A helix studded with arginines and a glutamate, flanked by loops rich in proline and aromatic residues, asks two things of a binder: partners for its charges and close cover for its nonpolar surfaces. Here that site belongs to a tetratricopeptide repeat-containing protein from Bradyrhizobium yuanmingense, and the binder is an antibody Fv. All structures and outcomes below are computed from predicted interfaces, not measured.

The target sequence: MLSPRDPFNYNAMLGLALAYHNAGKHADAAEWADKAVRAFPPFFFVGLGQAILCYVGAGRMDDARRLMTECLRQAPQWSRSTAVPPPWVSSPQLGAELMEAFVKAGLPD

The starting antibody: VH: QVQLQQSGAELARPGASVKLSCKASGYTFTNEFFNWVKQRTGQGLEWIGEILVGTGDAYYNEKFKGKATLTADKSSSTAYMQLSSLTSEDSAVYFCTRHDSIGKGSGGGFVYWGQGTLVTVSA VL: QAVVTQESALTTSPGETVTLTCRSSTGAIIDNYFVNWVQEKPDHLFTGLIGGTGNRLPGVPARFSGSLIGDKAALTITGAQTEDEAIYFCALGRFLTWVFGGGTKLTVL

Structure prediction before any mutation:
């Protein structure tokens, strides 16, 4: 009986968040990150990276750290040396920005 | 053989504070989640909060915000819980438990439990 | 804020199969929760049984299994034994928040 959530799934919401972030519209990016996190199944790690980036870009560091803490629960060996760029990372520049955001949010060495 | 050793029983007056400890021995990992739960006599378990030892970031049940403060010492693999402004409602046995992460082969469970610390608050 | 409800007590006999359930007040339990089961024996002896909904923790006998049944989480003991007489708690985890159920006292006669 479990139906799909809605026509906006959390992947689409994360996509919008990232688009606003890349456009420098950080308040809008964080708003869409909030929606995505609310819809996000806690068991699936892959979707949290865009939200962390957007929260860091918006200066919402408590929210970024909360998400990073949950990522570390799901992937306890995750670190700067073991990180692999997600498929949605389209450039080395975005990859570097993402890693900087993860470190600010608490990704261990 | 991870073991969680909790500090001894506490007898306190209303309004005082107590600080409980939970020391992990055996294997020590930087990404460990220590949880604290409360059990009053004849009652179930209430989750108080959890702390990630490696970062010191703590997260609380809303009911216990302002009552409980969680800290950790990474070098000794020891988690702490301070209970402040004690009342008779705080009399209970308090347990620490470590929730192993999903990626460690345990499937993300409350694998290790401390023996409990009795806190008695009496006038 | 979720309320997690369990049967208050169940009685079974050695060799029987018994199923304990765990319900959330906020909706169906699906693959978006960390579902854990814990056993309490006399003198506050707690043992973790199940993590991640159906993953048996190390050292837990094979007769214990976790699953989702309908809109509930379930712990099934296949071939109950007298030493299984205990109190069983479920715990639902989502995004750095845990809620324990009230516990089910299982009697094995």
């Amino acid at each position: 009986m479990l139906s799909p959530r809605d026509p906006f799934n959390y992947n689409a919401m994360l996509g919008l968040a990232l688009a606003y972030h890349n456009a420098g519209k950080h308040a809008d990016a964080a708003e869409w990150a909030d929606k995505a996190v609310r819809a996000f199944p806690p068991f699936f790690f892959v979707g949290l990276g865009q939200a962390i980036l957007c929260y860091v870009g918006a200066g919402r560091m408590d929210d970024a750290r909360r998400l990073m803490t949950e990522c570390l629960r799901q992937a306890p060996q995750w670190s700067r040396s073991t990180a692999v760029p997600p498929p949605w990372v389209s450039s080395p520049q975005l990859g570097a920005e993402l890693m900087e955001a993860f470190v600010k949010a608490g990704l261990p060495d | 053989q991870v073991q969680l050793q909790q500090s001894g029983a506490e007898l306190a007056r209303p309004g005082a504070s107590v600080k409980l400890s939970c020391k992990a021995s055996g294997y020590t990992f930087t990404n460990e989640f220590f949880n604290w739960v409360k059990q009053r006599t004849g009652q179930g378990l209430e989750w108080i909060g959890e702390i990630l030892v490696g970062t010191g970031d703590a997260y609380y049940n809303e009911k216990f915000k302002g009552k409980a403060t969680l800290t950790a010492d990474k070098s000794s693999s020891t988690a702490y819980m301070q209970l402040s402004s004690l009342t008779s409602e705080d009399s209970a046995v308090y347990f620490c438990t470590r929730h192993d992460s999903i990626g460690k082969g345990s499937g993300g469970g409350f694998v290790y439990w401390g023996q409990g610390t009795l806190v008695t608050v009496s006038a | 804020q979720a309320v997690v409800t369990q049967e208050s007590a169940l009685t079974t006999s050695p060799g029987e199969t018994v199923t304990l359930t765990c319900r959330s007040s906020t909706g169906a339990i699906i693959d978006n929760y960390f579902v854990n089961w814990v056993q309490e024996k006399p003198d506050h002896l707690f043992t973790g049984l199940i993590g991640g909904t159906g993953n048996r923790l190390p050292g837990v006998p094979a007769r214990f299994s976790g699953s989702l049944i309908g809109d509930k989480a379930a712990l099934t003991i296949t071939g109950a034994q007298t030493e299984d007489e205990a109190i069983y708690f479920c715990a639902l985890g989502r995004f750095l928040t845990w809620v324990f159920g009230g516990g089910t006292k299982l009697t094995v006669l």

Numbering runs sequentially along each chain. At the outset, heavy-chain E50 and D57 form salt bridges with target R73 and R65, while heavy-chain F33, L52 and Y59 and light-chain F95 and L96 lie against the target helix. Heavy-chain N31 reaches the loop at target P76, and light-chain F34 the loop at target P42 and F43. Each step is compared with the reference, the best design so far.

Heavy-chain F33Y + Y59W + G103E scores below the reference. Originally, F33 rests on target T69 and R73, Y59 touches target R66 and hydrogen-bonds to T69, and G103 has no stable partner. Larger rings may crowd the helix, but the variant cannot be placed reliably, so no single change can be blamed.

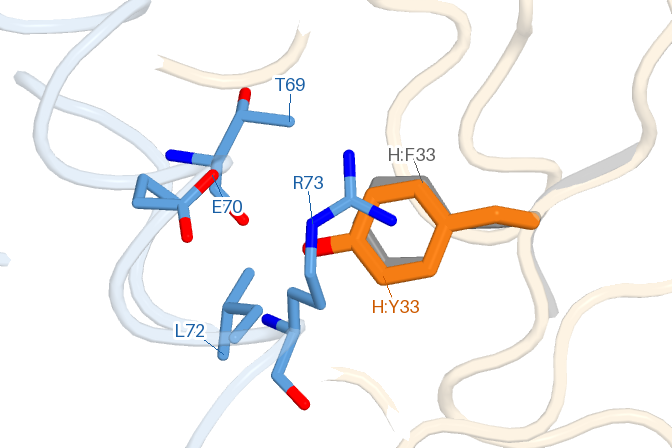
Heavy-chain F33Y laid onto the reference pose near target T69, E70, L72 and R73, with the old side chain gray, the new one orange and target residues blue. Dashes in these pictures mark polar contacts in a single prediction; the description keeps to bonds found in a majority of the models.

With heavy-chain D57T + Y59R + light-chain Y33M, the modelled interface deteriorates. The changes remove the carboxylate paired with target R65, the ring on target R66 and T69, and a ring that grazes target P42 and F43. The position of the variant is uncertain, though adding positive charge beside two arginines is a plausible liability.

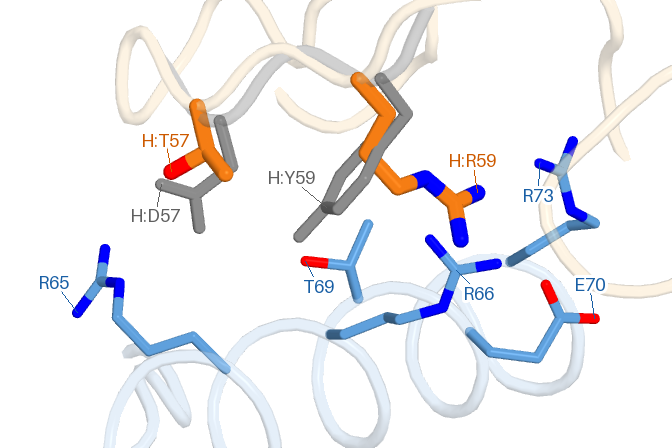
Heavy-chain D57T + Y59R laid onto the reference pose near target R65, R66 and T69.

Light-chain N55K + R94Y + W98H also scores below the reference. Of the original residues, R94 hydrogen-bonds to the backbone of target R38 and F40, W98 brushes target R73, and N55 makes no lasting contact. No dependable binding geometry emerges, leaving the cause unresolved.

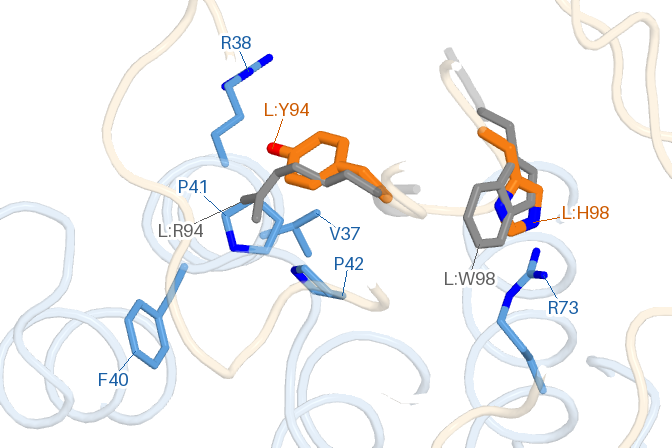
Light-chain R94Y + W98H near target R38, F40, P42 and R73.

Light-chain R94F makes the modelled interaction stronger. In this CDR-L3 position, the arginine's hydrogen bonds give way to a ring against target F43 and a backbone hydrogen bond to target R73. The antibody shifts: heavy-chain N31 gains a bond to the target W78 backbone, heavy-chain E50 settles against target R73 and light-chain Y33 meets target Q74, while light-chain F95 leaves target V37. The benefit probably reflects this resettling as well as the aromatic contact, and the variant becomes the reference.

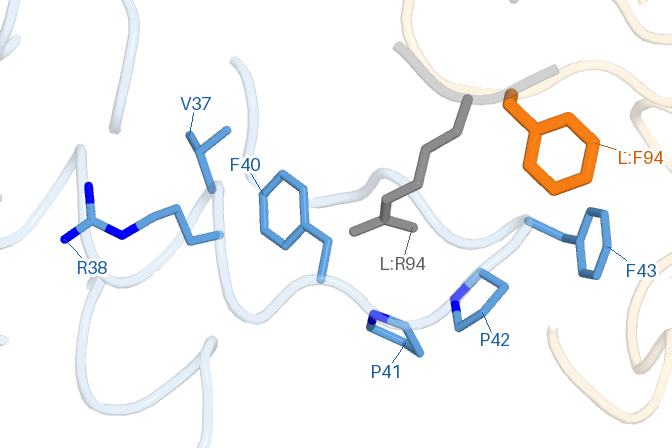
Light-chain R94F near target R38, F40, P42 and F43.

Under heavy-chain T30K + S106G + light-chain G54S, the modelled interface improves. In CDR-H1, T30 only skims target P108, whereas the longer lysine lies against target D109 and hydrogen-bonds to its backbone, bringing positive charge near an acidic residue. The other two positions make no consistent contact before or after. Light-chain N32 picks up target F43, while light-chain Y33 and F34 lose target Q74 and F43, respectively. The lysine is the likeliest contributor, but it is not tested alone, and all three changes are kept.

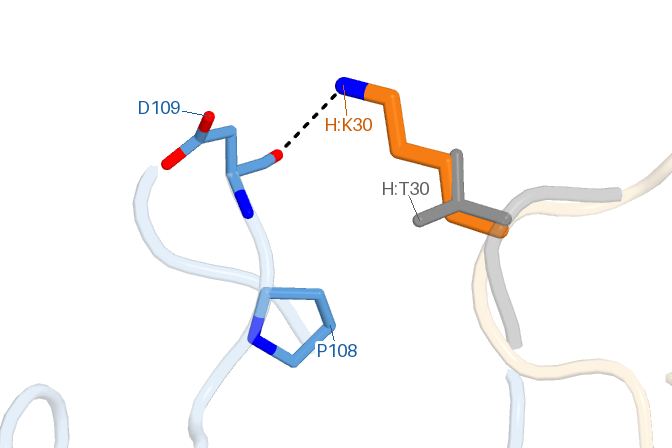
Heavy-chain T30K near target P108 and D109.

Light-chain F95I weakens the modelled interaction. The phenylalanine in CDR-L3 spans target R66, L67 and E70, and isoleucine retains only E70. A shorter, branched side chain apparently cannot cover the same stretch of helix.

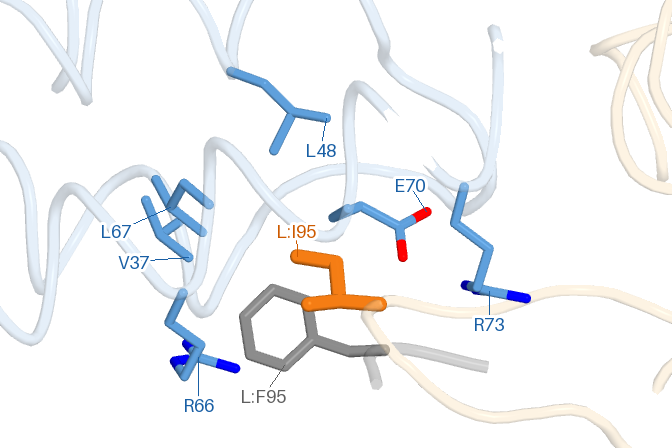
Light-chain F95I near target R66, L67 and E70.

Heavy-chain N31I + E50S + light-chain Y33V scores far below the reference. This step removes the amide of N31, a residue bonded to the backbone of target P76 and W78, the E50 salt bridge to target R73, and the Y33 ring on target P42. Losing two polar anchors could explain the result, although the variant has no trustworthy pose and the effects cannot be separated.

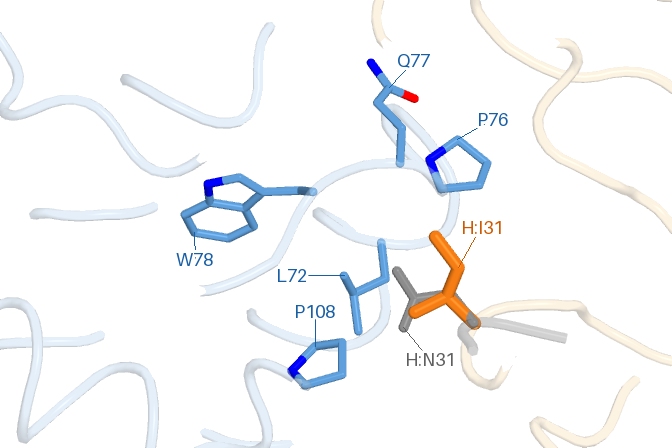
Heavy-chain N31I laid onto the reference pose near target L72, P76 and W78.

With light-chain F95W, the modelled interaction gets much weaker. Tryptophan keeps target L67 and E70 and reaches V37, but gives up R66. Across the interface, heavy-chain K30 loses its bond to target D109, suggesting that the bulkier ring disturbs the wider fit.

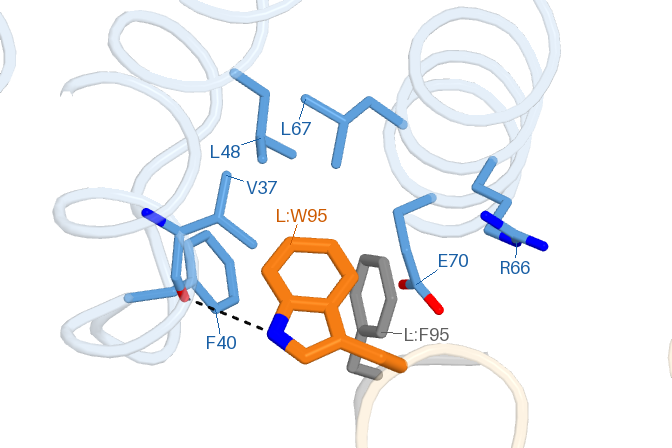
Light-chain F95W near target V37, R66, L67 and E70.

Light-chain F34M scores above the reference. By now the CDR-L1 phenylalanine touches only target Q74, while methionine lies against both Q74 and R73. Its flexible chain may follow these long side chains more closely than a rigid ring can. The change is carried forward.

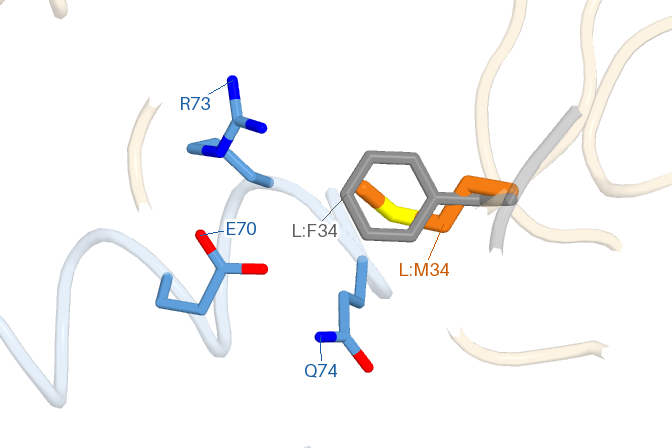
Light-chain F34M near target E70, R73 and Q74.

After heavy-chain K104G, the modelled interface deteriorates sharply. Neither residue at this CDR-H3 position holds a contact with the target, and the only contact lost is between heavy-chain N31 and target L72. Glycine may loosen the loop, but the contacts do not explain so large an effect.

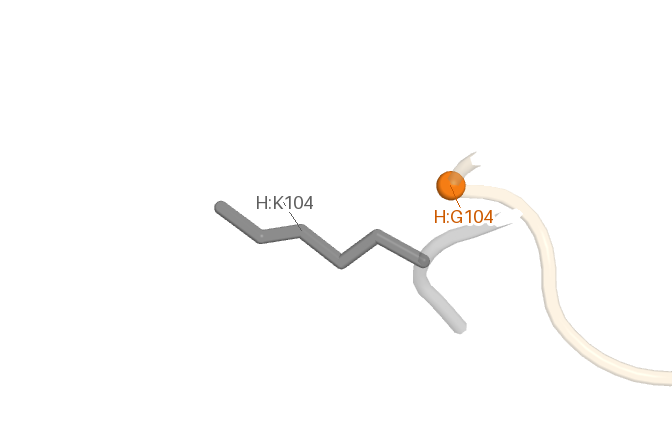
Heavy-chain K104G, with no target residue close enough to be drawn.

Heavy-chain K30T + light-chain M34F + F94H scores far below the reference. Two of these changes restore starting residues, removing the lysine on target S79, P108 and D109 and the methionine on target R73 and Q74. The third replaces the phenylalanine whose backbone bonds to target R73. The variant finds no convincing placement, and the share due to histidine is unknown.

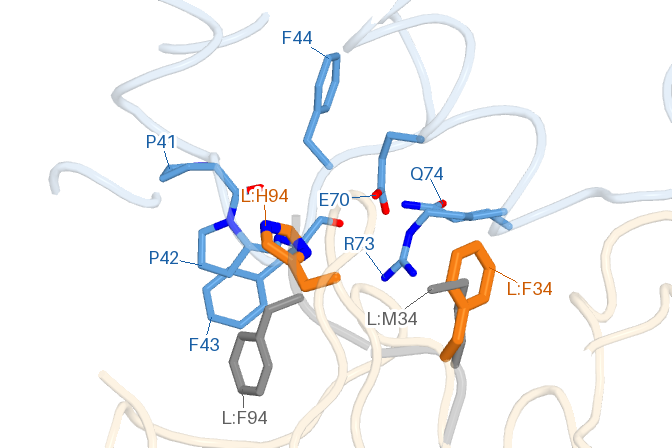
Light-chain M34F + F94H laid onto the reference pose near target F43, R73 and Q74.

Heavy-chain G107I leaves the modelled interaction weaker. This CDR-H3 glycine sits at the fringe of target Q74, P76 and Q77, and isoleucine merely grazes Q74. Heavy-chain F29 gains target Q77, but heavy-chain S101 leaves target P76 and heavy-chain K30 loses its bond to target D109. The added bulk seems to displace neighbors without making useful contact itself.

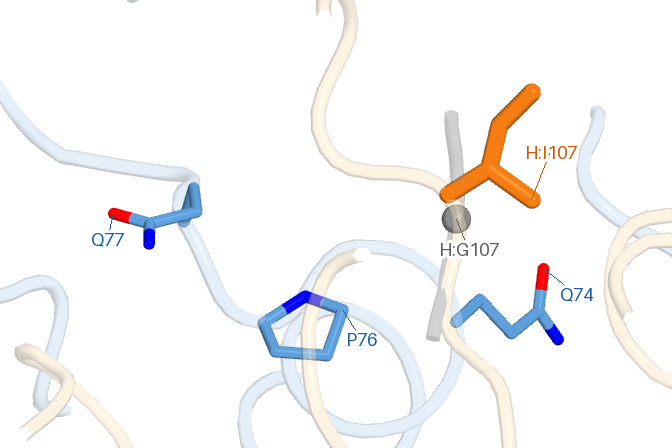
Heavy-chain G107I near target Q74, P76 and Q77.

Light-chain F95I, now in the design carrying light-chain M34, again scores below the reference. This time isoleucine touches target F43, L67 and E70, and light-chain N32 gains packing and a hydrogen bond at target P42. Yet target R66 is lost, as with every replacement at this position, which suggests that the phenyl ring's reach along the helix matters.

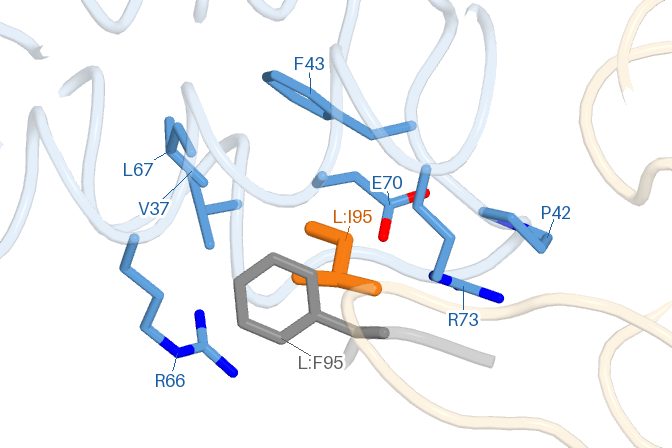
Light-chain F95I near target F43, R66, L67 and E70.

With light-chain F94M, the modelled interaction becomes far weaker. The backbone bond to target R73 disappears, methionine finds no stable partner, and the antibody shifts. Heavy-chain CDR-H1 gains contacts at target P76 and Q77, but light-chain T97 loses its bond to target R73, heavy-chain E50 its packing there, and light-chain M34 its contact with target Q74. The ring probably helps hold CDR-L3 in a shape that engages R73.

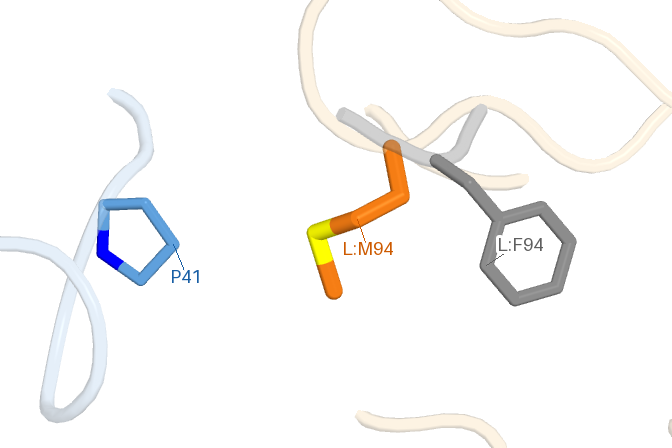
Light-chain F94M near target P41, with the earlier binder laid onto the new pose.

The best design carries heavy-chain T30K + S106G and light-chain F34M + G54S + R94F. It scores far above the start, with moderate confidence in its predicted interface.

Its sequence: VH: QVQLQQSGAELARPGASVKLSCKASGYTFKNEFFNWVKQRTGQGLEWIGEILVGTGDAYYNEKFKGKATLTADKSSSTAYMQLSSLTSEDSAVYFCTRHDSIGKGGGGGFVYWGQGTLVTVSA VL: QAVVTQESALTTSPGETVTLTCRSSTGAIIDNYMVNWVQEKPDHLFTGLIGGTSNRLPGVPARFSGSLIGDKAALTITGAQTEDEAIYFCALGFFLTWVFGGGTKLTVL

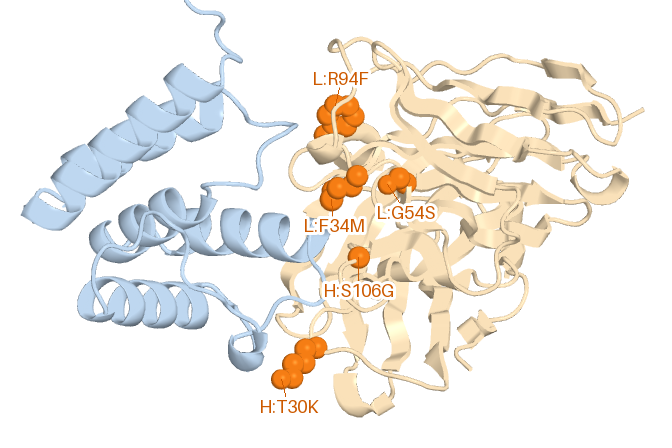
The whole final complex, with the target pale blue, the binder pale orange and side chains that differ from the start as orange spheres.

The predictions favor a binder that surrounds target R73 with an acid at heavy-chain 50, rings at heavy-chain 33 and light-chain 98, a flexible methionine at light-chain 34, and backbone hydrogen bonds from CDR-L3. Phenylalanine is preferred at light-chain 94, apparently for loop shape, and at light-chain 95, where it covers target R66, L67 and E70. Heavy-chain Y59, N31 and K30 supply hydrogen bonds to target T69, the P76 loop and D109, although their individual worth is not isolated. The models disfavor isoleucine or tryptophan at light-chain 95, methionine at light-chain 94, branched bulk at heavy-chain 107, and glycine at heavy-chain 104, even though that position makes no steady contact with the target.